Designing a nanobody against the Kunitz-type protein Ir-CPI

The surface this nanobody comes to cover is made mostly of loops, with short stretches of strand and helix alongside, and it mixes charged, polar and hydrophobic side chains. It belongs to Ir-CPI, a Kunitz-type anticoagulant protein from the tick Ixodes ricinus.

The target sequence is: ANHKGRGRPAKCKLPPDDGPCRARIPSYYFDRKTKTCKEFMYGGCEGNENNFENITTCQEECRAKKV

The starting nanobody is: QVQLVESGGGLVQPGGSLRLSCAASGFSISSSNIQFVGWFRQAPGQGLEAVAAIFVSSGSTYYADSVKGRFTISRDNSKNTLYLQMNSLRAEDTAVYYCAARRRSGDTGSSAKMYWGQGTLVTVSS

Backbone model:
């Protein structure tokens, strides 16, 4: 049977990581405390997979709270 | 085997132009598995700086503030090649320029994966 209880992908549990580069690329991460997606300035290289190009993708992939 | 090969670097006077190319093989630069493709640079004694990028699915672009209005990133998906047109070059643009691709976020909790080229030197000097 279909069910909602798959839980969030493991990447959504990572802390935001802006990496060692010095760009300021607006990116999004899932915040476990609030269960919402938040903006951070990504440095442009490395980091981790909790990093999305737009808020909608972050919300869909990490199953963020609807308002 | 994934490979990114840059070309087009060289010596140019301030105010001049260069066009860098990055030929990709072993993956498609338009693949749904790629978050963005882009250009990075590292000047002597400096950290690595993101210069410009194309986000693969949206087509949106990023440019560092220092290059906006002077550099243009583009791609030709049929040739699996990324380009950087650099105009109005300045001495501070001197660097090794790297082509890179960031894989799209997957289901794993692992570190992000980047594919990197070996770099091409651009020298802007009188």
């Amino acid at each position: 049977a279909n069910h909602k209880g798959r839980g969030r992908p493991a990447k959504c549990k990572l802390p935001p990581d802006d990496g060692p580069c010095r760009a300021r690329i607006p990116s999004y991460y899932f915040d476990r405390k609030t269960k919402t997606c938040k903006e951070f300035m990504y440095g442009g290289c490395e980091g981790n997979e909790n990093n999305f190009e737009n808020i909608t993708t972050c919300q869909e992939e990490c199953r963020a709270k609807k308002v | 085997q994934v490979q990114l090969v840059e070309s087009g670097g060289g010596l140019v006077q301030p105010g001049g132009s260069l066009r860098l190319s990055c030929a990709a093989s072993g993956f498609s630069i338009s693949s749904s598995n790629i978050q963005f493709v882009g250009w990075f640079r590292q000047a002597p004694g400096q950290g690595l700086e993101a210069v410009a990028a194309i986000f693969v699915s949206s087509g949106s672009t990023y440019y560092a503030d220092s290059v906006k209005g002077r550099f243009t990133i583009s791609r030709d998906n049929s040739k699996n090649t990324l380009y950087l047109q650099m105009n109005s070059l300045r001495a501070e643009d001197t660097a090794v320029y790297y082509c890179a691709a960031r894989r799209r976020s997957g289901d794993t909790g692992s570190s992000a994966k980047m594919y990197w080229g070996q770099g091409t030197l651009v020298t802007v000097s009188s």

Nothing here rests on binding measurements; every structure and effect is a prediction. Each trial makes replacements in the parent, meaning the best design so far, and is compared with it. Numbering is sequential along each chain and follows no antibody scheme.

Trial 1 makes four replacements in the binder's CDR3 loop, Gly106Arg, Thr108Ser, Ser110Arg and Ser111Val, and is expected to leave affinity about the same. Neither the starting design nor this variant can be placed reliably on the target, so the added positive charges have no identifiable partners. The parent stays.

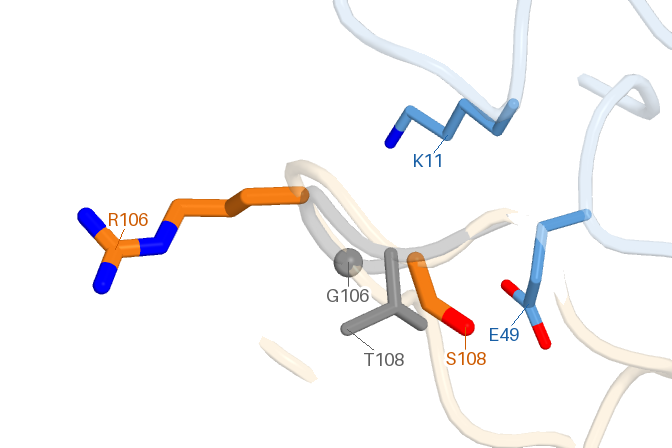
Thr108Ser and Gly106Arg are shown with target Lys11 and Glu49, with old side chains in gray, new ones in orange and target residues in blue. These views use one predicted model apiece and draw its polar contacts as dashes; the text follows the consensus of the predictions, so the two can differ.

Trial 2 pairs Gly106Arg with Ala112Ser, also in CDR3, and is expected to reduce affinity. The loop gains a charge and a hydroxyl, but with the binding position still uncertain, there are no contacts to explain the decline.

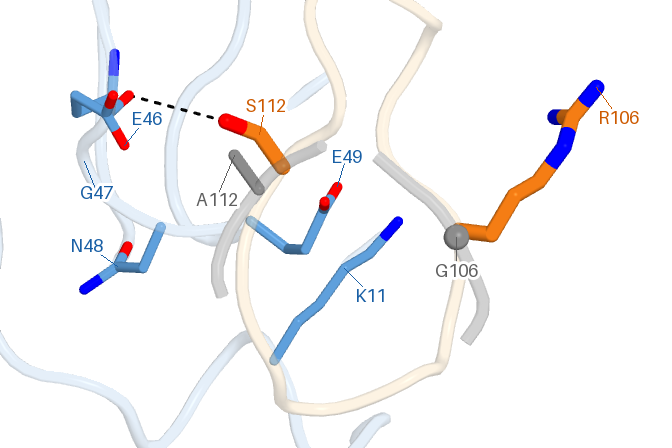
Ala112Ser and Gly106Arg appear with target Lys11, Glu46, Asn48 and Glu49.

In trial 3, Gly106Arg comes with Ala112Tyr, and reduced affinity is again expected. A large aromatic side chain at 112 does no more than serine did to settle the binder on one site.

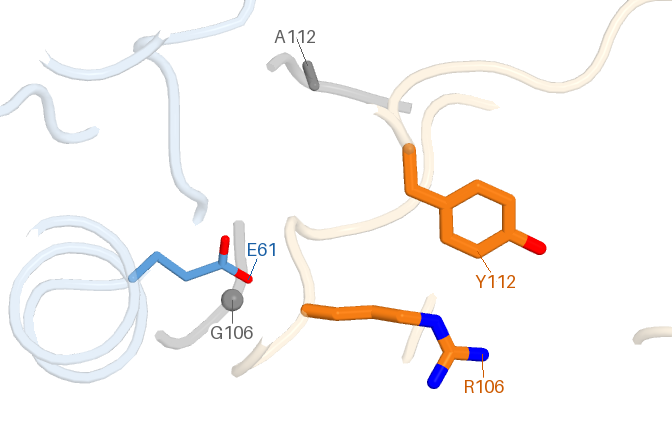
Gly106Arg and Ala112Tyr are shown with target Glu61, the old binder overlaid on the new pose.

Trial 4 combines Phe36Trp in CDR1, Ser57Asn in CDR2, and Arg102Ala and Thr108His in CDR3, a set expected to reduce affinity. Three side chains grow and an arginine is lost, but the modelled complex is too uncertain to show which matters.

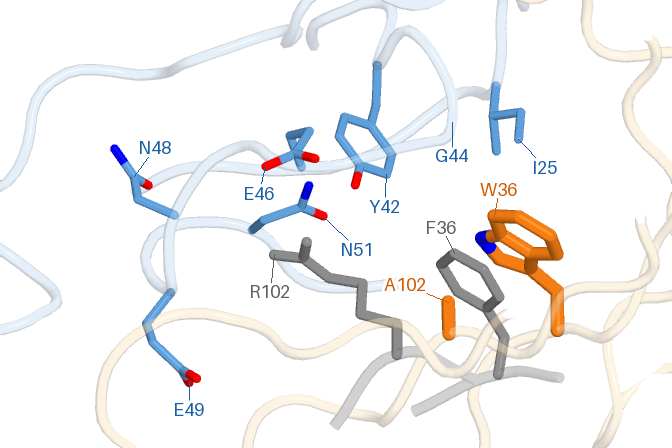
Arg102Ala and Phe36Trp are drawn with target residues including Ile25, Tyr42, Gly44 and Glu46.

With Gln35Tyr and Phe36Tyr in CDR1 and Ser105Gln and Gly109Val in CDR3, trial 5 is expected to reduce affinity. Tyrosines are common in antibody interfaces, yet these produce no dependable binding arrangement.

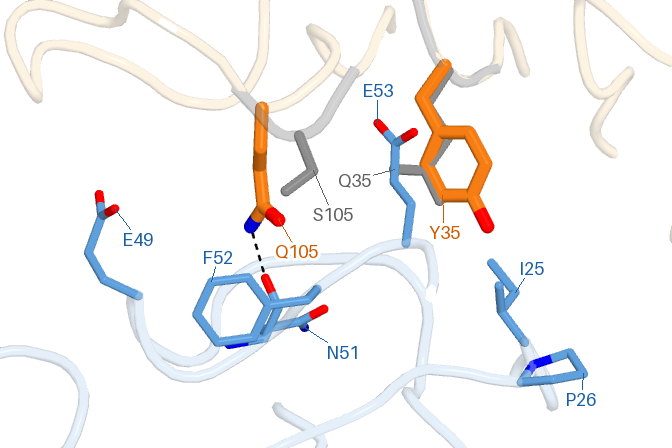
Ser105Gln and Gln35Tyr appear with target Ile25, Glu49, Phe52 and Glu53, the old binder overlaid on the new pose.

Trial 6 makes Ile29Leu in CDR1 and Gly106Arg, Asp107Ser and Thr108Ser in CDR3, and the expected result is reduced affinity. CDR3 becomes more positive without finding a defined place on the target. The starting design is still the parent.

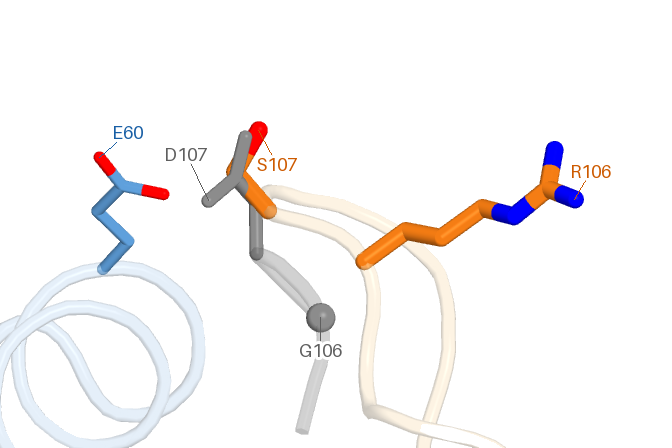
Asp107Ser and Gly106Arg are shown with target Glu60, the old binder overlaid on the new pose.

Trial 7 makes Asn33Ser and Gln35Arg in CDR1, which together are expected to enhance affinity. The binder now sits in a well-defined position. Its Arg35 hydrogen bonds to target Ser27, on a strand, and Asn51, in a loop, and rests against target Glu53, while Ser33 makes no lasting contact. Arginine is long and has several hydrogen bond donors, so it can bridge separate stretches of chain, and its charge suits a neighboring glutamate. That makes Arg35 the likelier contributor, although neither replacement is tested alone. Both are carried forward.

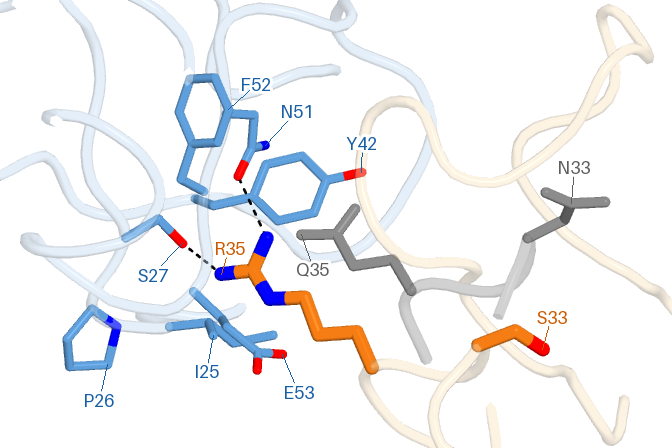
Gln35Arg and Asn33Ser are drawn with target residues including Ser27, Asn51 and Glu53.

Trial 8, Ser105Tyr with Met114Thr in CDR3, is expected to reduce affinity. In the parent, Ser105 hydrogen bonds to the backbone of target Glu49 and lies against target Phe52, while Met114 touches target Cys45. The variant loses its clear placement. Tyrosine may be too large where serine approaches the target backbone, or threonine too short to stand in for methionine. Neither is kept.

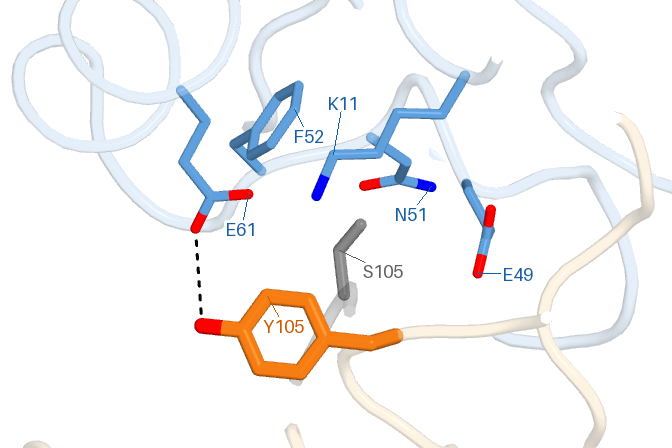
Ser105Tyr is shown with target Lys11, Glu49, Asn51, Phe52 and Glu61.

Trial 9 makes Ser110Arg and Met114Gln in CDR3 and is expected to enhance affinity. Where methionine lay against target Cys45, Gln114 hydrogen bonds to the backbone of target Gly44. Glutamine has similar reach but ends in an amide, which plausibly suits the exposed backbone of this loop. Arg110 only grazes target Glu49, where serine had no persistent contact. Elsewhere, binder Arg102 gains hydrogen bonds to target Tyr42 and the Glu46 backbone. The credit belongs to the pair, and this design becomes the parent.

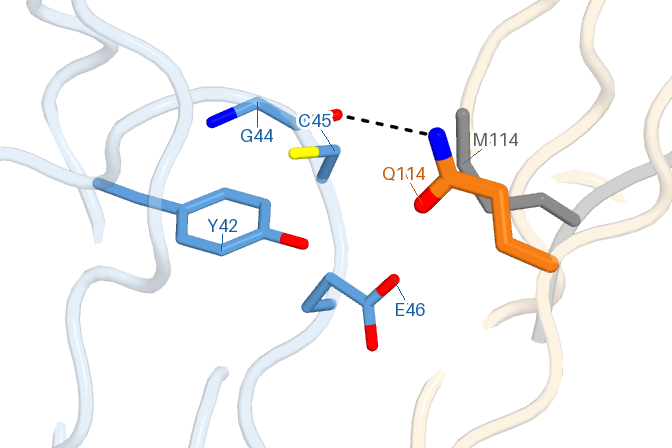
Met114Gln appears with target Tyr42, Gly44, Cys45 and Glu46.

For trial 10, Arg35His in CDR1, Phe55Val in CDR2, and Gly106Asn and Arg110Asn in CDR3 are together expected to reduce affinity. His35 still lies against target Glu53 but lacks the hydrogen bonds to Ser27 and Asn51. Val55 hardly reaches target Ile25, which the phenyl ring covered. Position 106 trades a backbone hydrogen bond to target Glu49 for a faint touch on Glu61, and Asn110 has no regular partner. New contacts appear elsewhere, including a backbone hydrogen bond between binder Ala50 and target Cys21, but the shorter side chains at 35 and 55 probably give up more than is gained.

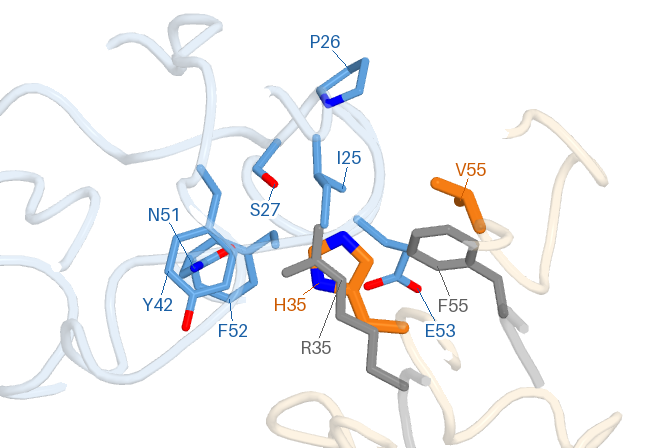
Arg35His and Phe55Val are drawn with target residues including Ile25, Ser27, Asn51 and Glu53.

Trial 11 combines Ser58Thr in CDR2 with Ala112Ser in CDR3, and no real change in affinity is expected. Position 58 makes no consistent contact either way. Ala112 rests against target Asn48 and Glu49, whereas Ser112 hydrogen bonds to Glu49 through both backbone and hydroxyl. Binder Asp65 also gains a salt bridge with target Arg24. These gains may be offset, since binder Asp107 comes close to the like charge of target Glu61, and packing on target Tyr42, Cys45 and Phe52 is partly lost. The trial 9 design remains the parent.

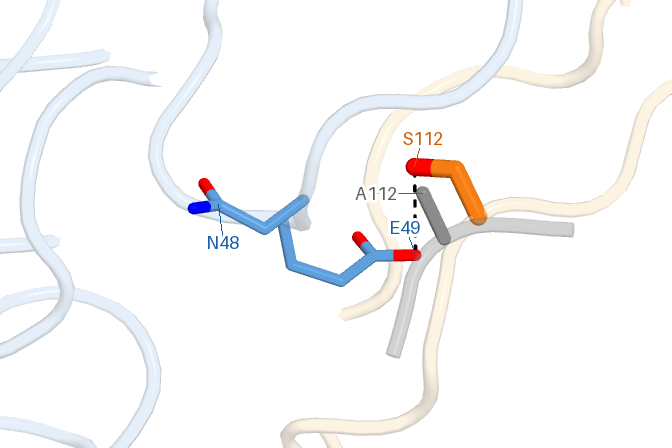
Ala112Ser is shown with target Asn48 and Glu49.

Trial 12 makes Ser58Thr, Gly106Arg, Asp107Gly and Ala112Ser, and is expected to enhance affinity greatly. Asp107 had no stable contact, but the backbone of Gly107 hydrogen bonds to Lys11 and Glu61 in the target's helices. Arg106 gives up the glycine's backbone bond to target Glu49 and only brushes Lys11, Glu49 and Glu61. Ser112 again bonds to target Glu49, Thr58 still has no partner, and binder Arg104 gains a hydrogen bond to target Thr57.

Only positions 106 and 107 differ from trial 11, so that pair makes the difference in this background. A reasonable inference is that removing the aspartate relieves repulsion from target Glu61, while glycine lets the backbone approach closely. A similar charge change brings no benefit in trial 6, but that design lacks both Gly107 and Arg35. All four replacements pass into the new parent.

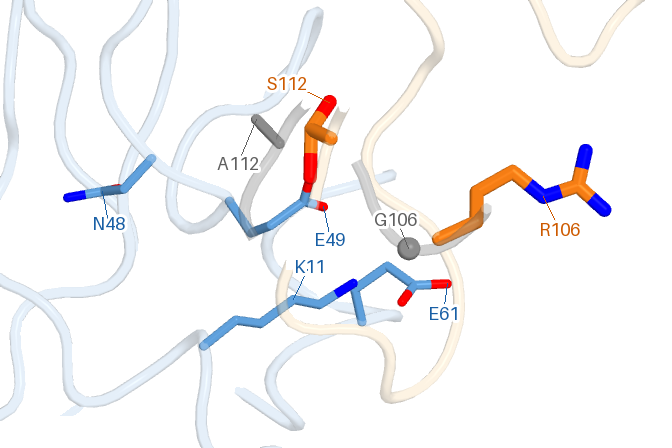
Ala112Ser and Gly106Arg appear with target Lys11, Asn48, Glu49 and Glu61.

Trial 13 makes Phe36Met in CDR1 and Gly107Lys in CDR3, with a large reduction in affinity expected. The parent's Phe36 lies against target Tyr42 and Gly44, and its Gly107 bonds to target Lys11 and Glu61. The variant cannot be placed reliably. Methionine lacks the flat ring, and lysine may crowd the backbone contact or repel target Lys11, so either could be responsible.

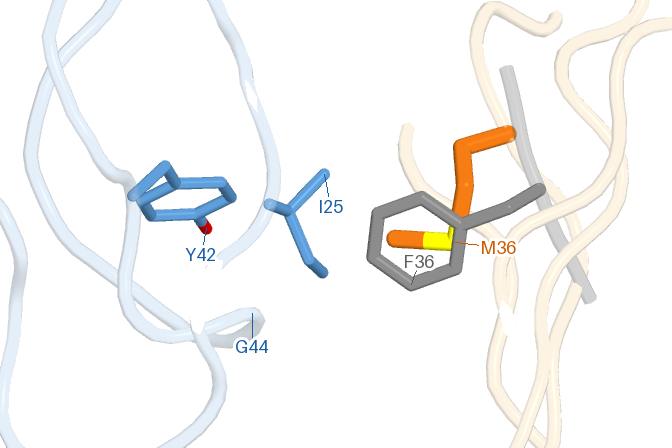
Phe36Met is drawn with target Ile25, Tyr42 and Gly44.

In trial 14, the CDR3 replacements Gly109Gln, Ser111Arg, Lys113His and Gln114Phe are expected to reduce affinity. Positions 109 and 111 only skim the target before and after, while His113 gains a backbone hydrogen bond to target Glu49. Phe114 leans on target Cys45 in place of glutamine's bond to Gly44, and binder Trp116 loses its own contact with that cysteine. Binder Arg102 shifts from the backbone of target Glu46 to that of Asn48, and the Ser112 hydroxyl lets go of target Glu49. The new ring seems to take over existing packing at the cost of polar contacts.

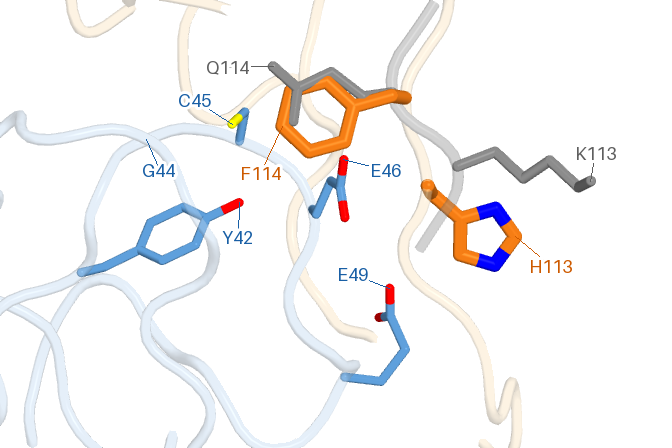
Gln114Phe and Lys113His are shown with target residues including Gly44, Cys45 and Glu49.

Trial 15 restores two starting residues through Arg35Gln and Ser112Ala, and is expected to reduce affinity sharply. It removes the arginine that bridges target Ser27 and Asn51 and the hydroxyl that binds target Glu49, and the binding position becomes uncertain again. Earlier parents hold a defined position with Ala112, so losing Arg35 is the more likely cause.

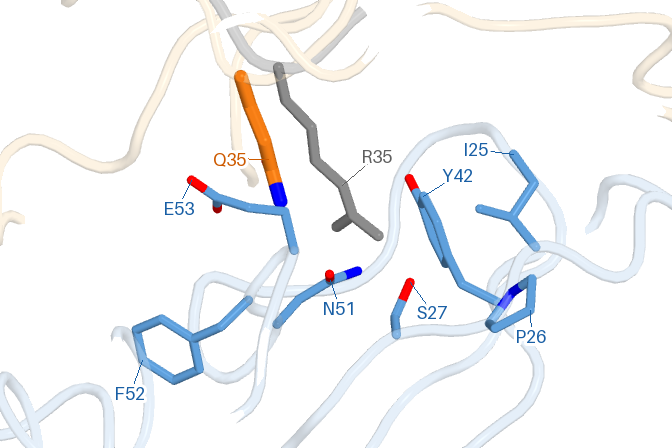
Arg35Gln appears with target residues including Ser27, Asn51 and Glu53.

Trial 16 joins Phe55Leu in CDR2 to Thr108Ser, Ser111Ala and Gln114Phe in CDR3, and much reduced affinity is expected. No trustworthy arrangement remains. In the parent, Thr108 and Ser111 have little or no contact, whereas Phe55 covers target Ile25 and Gln114 bonds to target Gly44. Suspicion therefore falls on 55 and 114, without separating them.

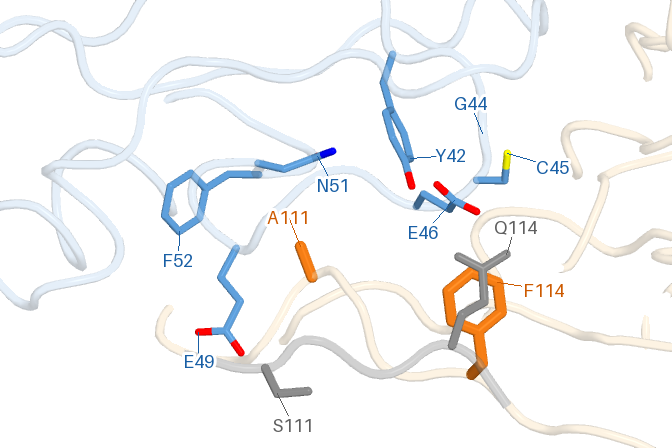
Gln114Phe and Ser111Ala are drawn with target residues including Gly44, Cys45 and Glu49.

Trial 17, Arg102Gln with Ser111Lys in CDR3, is expected to reduce affinity greatly. Gln102 keeps the hydrogen bond and packing with target Tyr42 but loses arginine's bond to the Glu46 backbone. Lys111, like the serine, makes only glancing contact. Binder Phe36, Leu48 and Arg104 lose contacts with target Tyr42, Cys21 and Thr57, respectively, while binder Phe40 and Ala50 gain contacts with the target's cysteines, suggesting a shift across the interface.

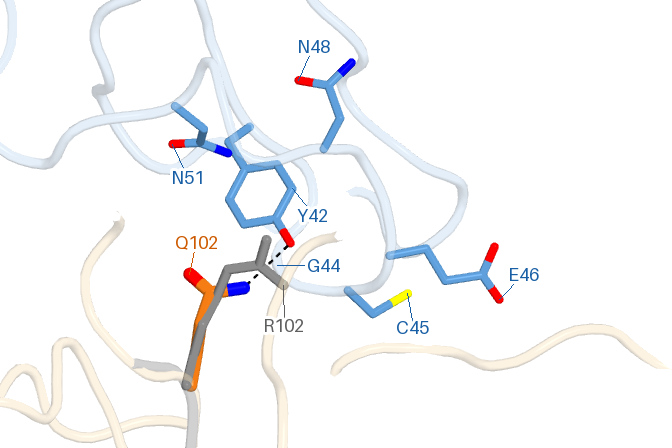
Arg102Gln is shown with target residues including Tyr42, Glu46 and Asn48.

Trial 18 pairs Arg102His with Ser111Lys, and affinity is expected to stay about level with the parent's. His102 also holds target Tyr42 and loses the Glu46 backbone, so that lost bond cannot alone explain trial 17. Lys111 has no lasting contact. Several of the same shifts recur, and binder Arg35 gains a bond to the backbone of target Pro26 while the Ser112 hydroxyl loses target Glu49. The two variants differ only at 102, so histidine is better tolerated than glutamine. Its flat ring may mimic arginine against the tyrosine, but the contacts do not explain so large a gap. The parent is retained.

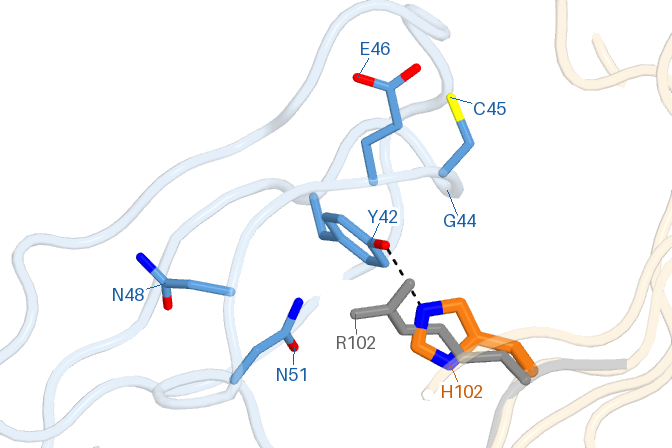
Arg102His is shown with target residues including Tyr42, Glu46 and Asn48.

The best design overall comes from trial 12, with far higher predicted affinity than the start and a confidently modelled interface. It carries Asn33Ser, Gln35Arg, Ser58Thr, Gly106Arg, Asp107Gly, Ser110Arg, Ala112Ser and Met114Gln.

Its sequence is: QVQLVESGGGLVQPGGSLRLSCAASGFSISSSSIRFVGWFRQAPGQGLEAVAAIFVSTGSTYYADSVKGRFTISRDNSKNTLYLQMNSLRAEDTAVYYCAARRRSRGTGRSSKQYWGQGTLVTVSS

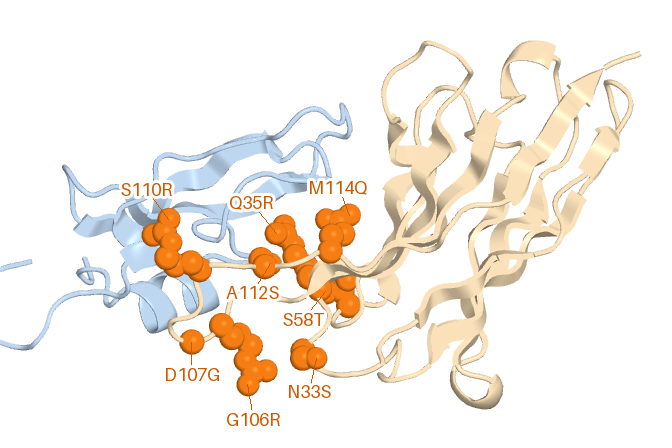
The whole final complex is shown with the target in pale blue, the binder in pale orange and the side chains that differ from the start as orange spheres.

Against this target, the predictions favor long hydrogen bond donors in specific places: Arg35 reaching target Ser27 and Asn51, Arg104 forming a salt bridge with target Glu53, Gln114 meeting the backbone of target Gly44, and Arg102 against target Tyr42, where histidine is also tolerated. Around target Lys11, Glu49 and Glu61, they favor small residues that let CDR3 lie close, namely Ser105, Gly107 and Ser112, although the serine at 112 shows no separate benefit. Hydrophobic packing completes the site, with binder Phe36 on target Tyr42, Phe55 on target Ile25 and Tyr62 on target Ala23, and framework Phe40, Leu48 and Trp116 around target Cys21 and Cys45.

The predictions disfavor shortening Arg35, giving up the rings at 36 and 55, adding bulk at 105 or 107, putting glutamine at 102 or phenylalanine at 114, and leaving an acidic residue near target Glu61. Most of these preferences are inferred from grouped replacements. Simply adding positive charge to CDR3 brings no consistent predicted gain, even on a surface with so many glutamates; the favored side chains are those whose length and shape fit a particular partner.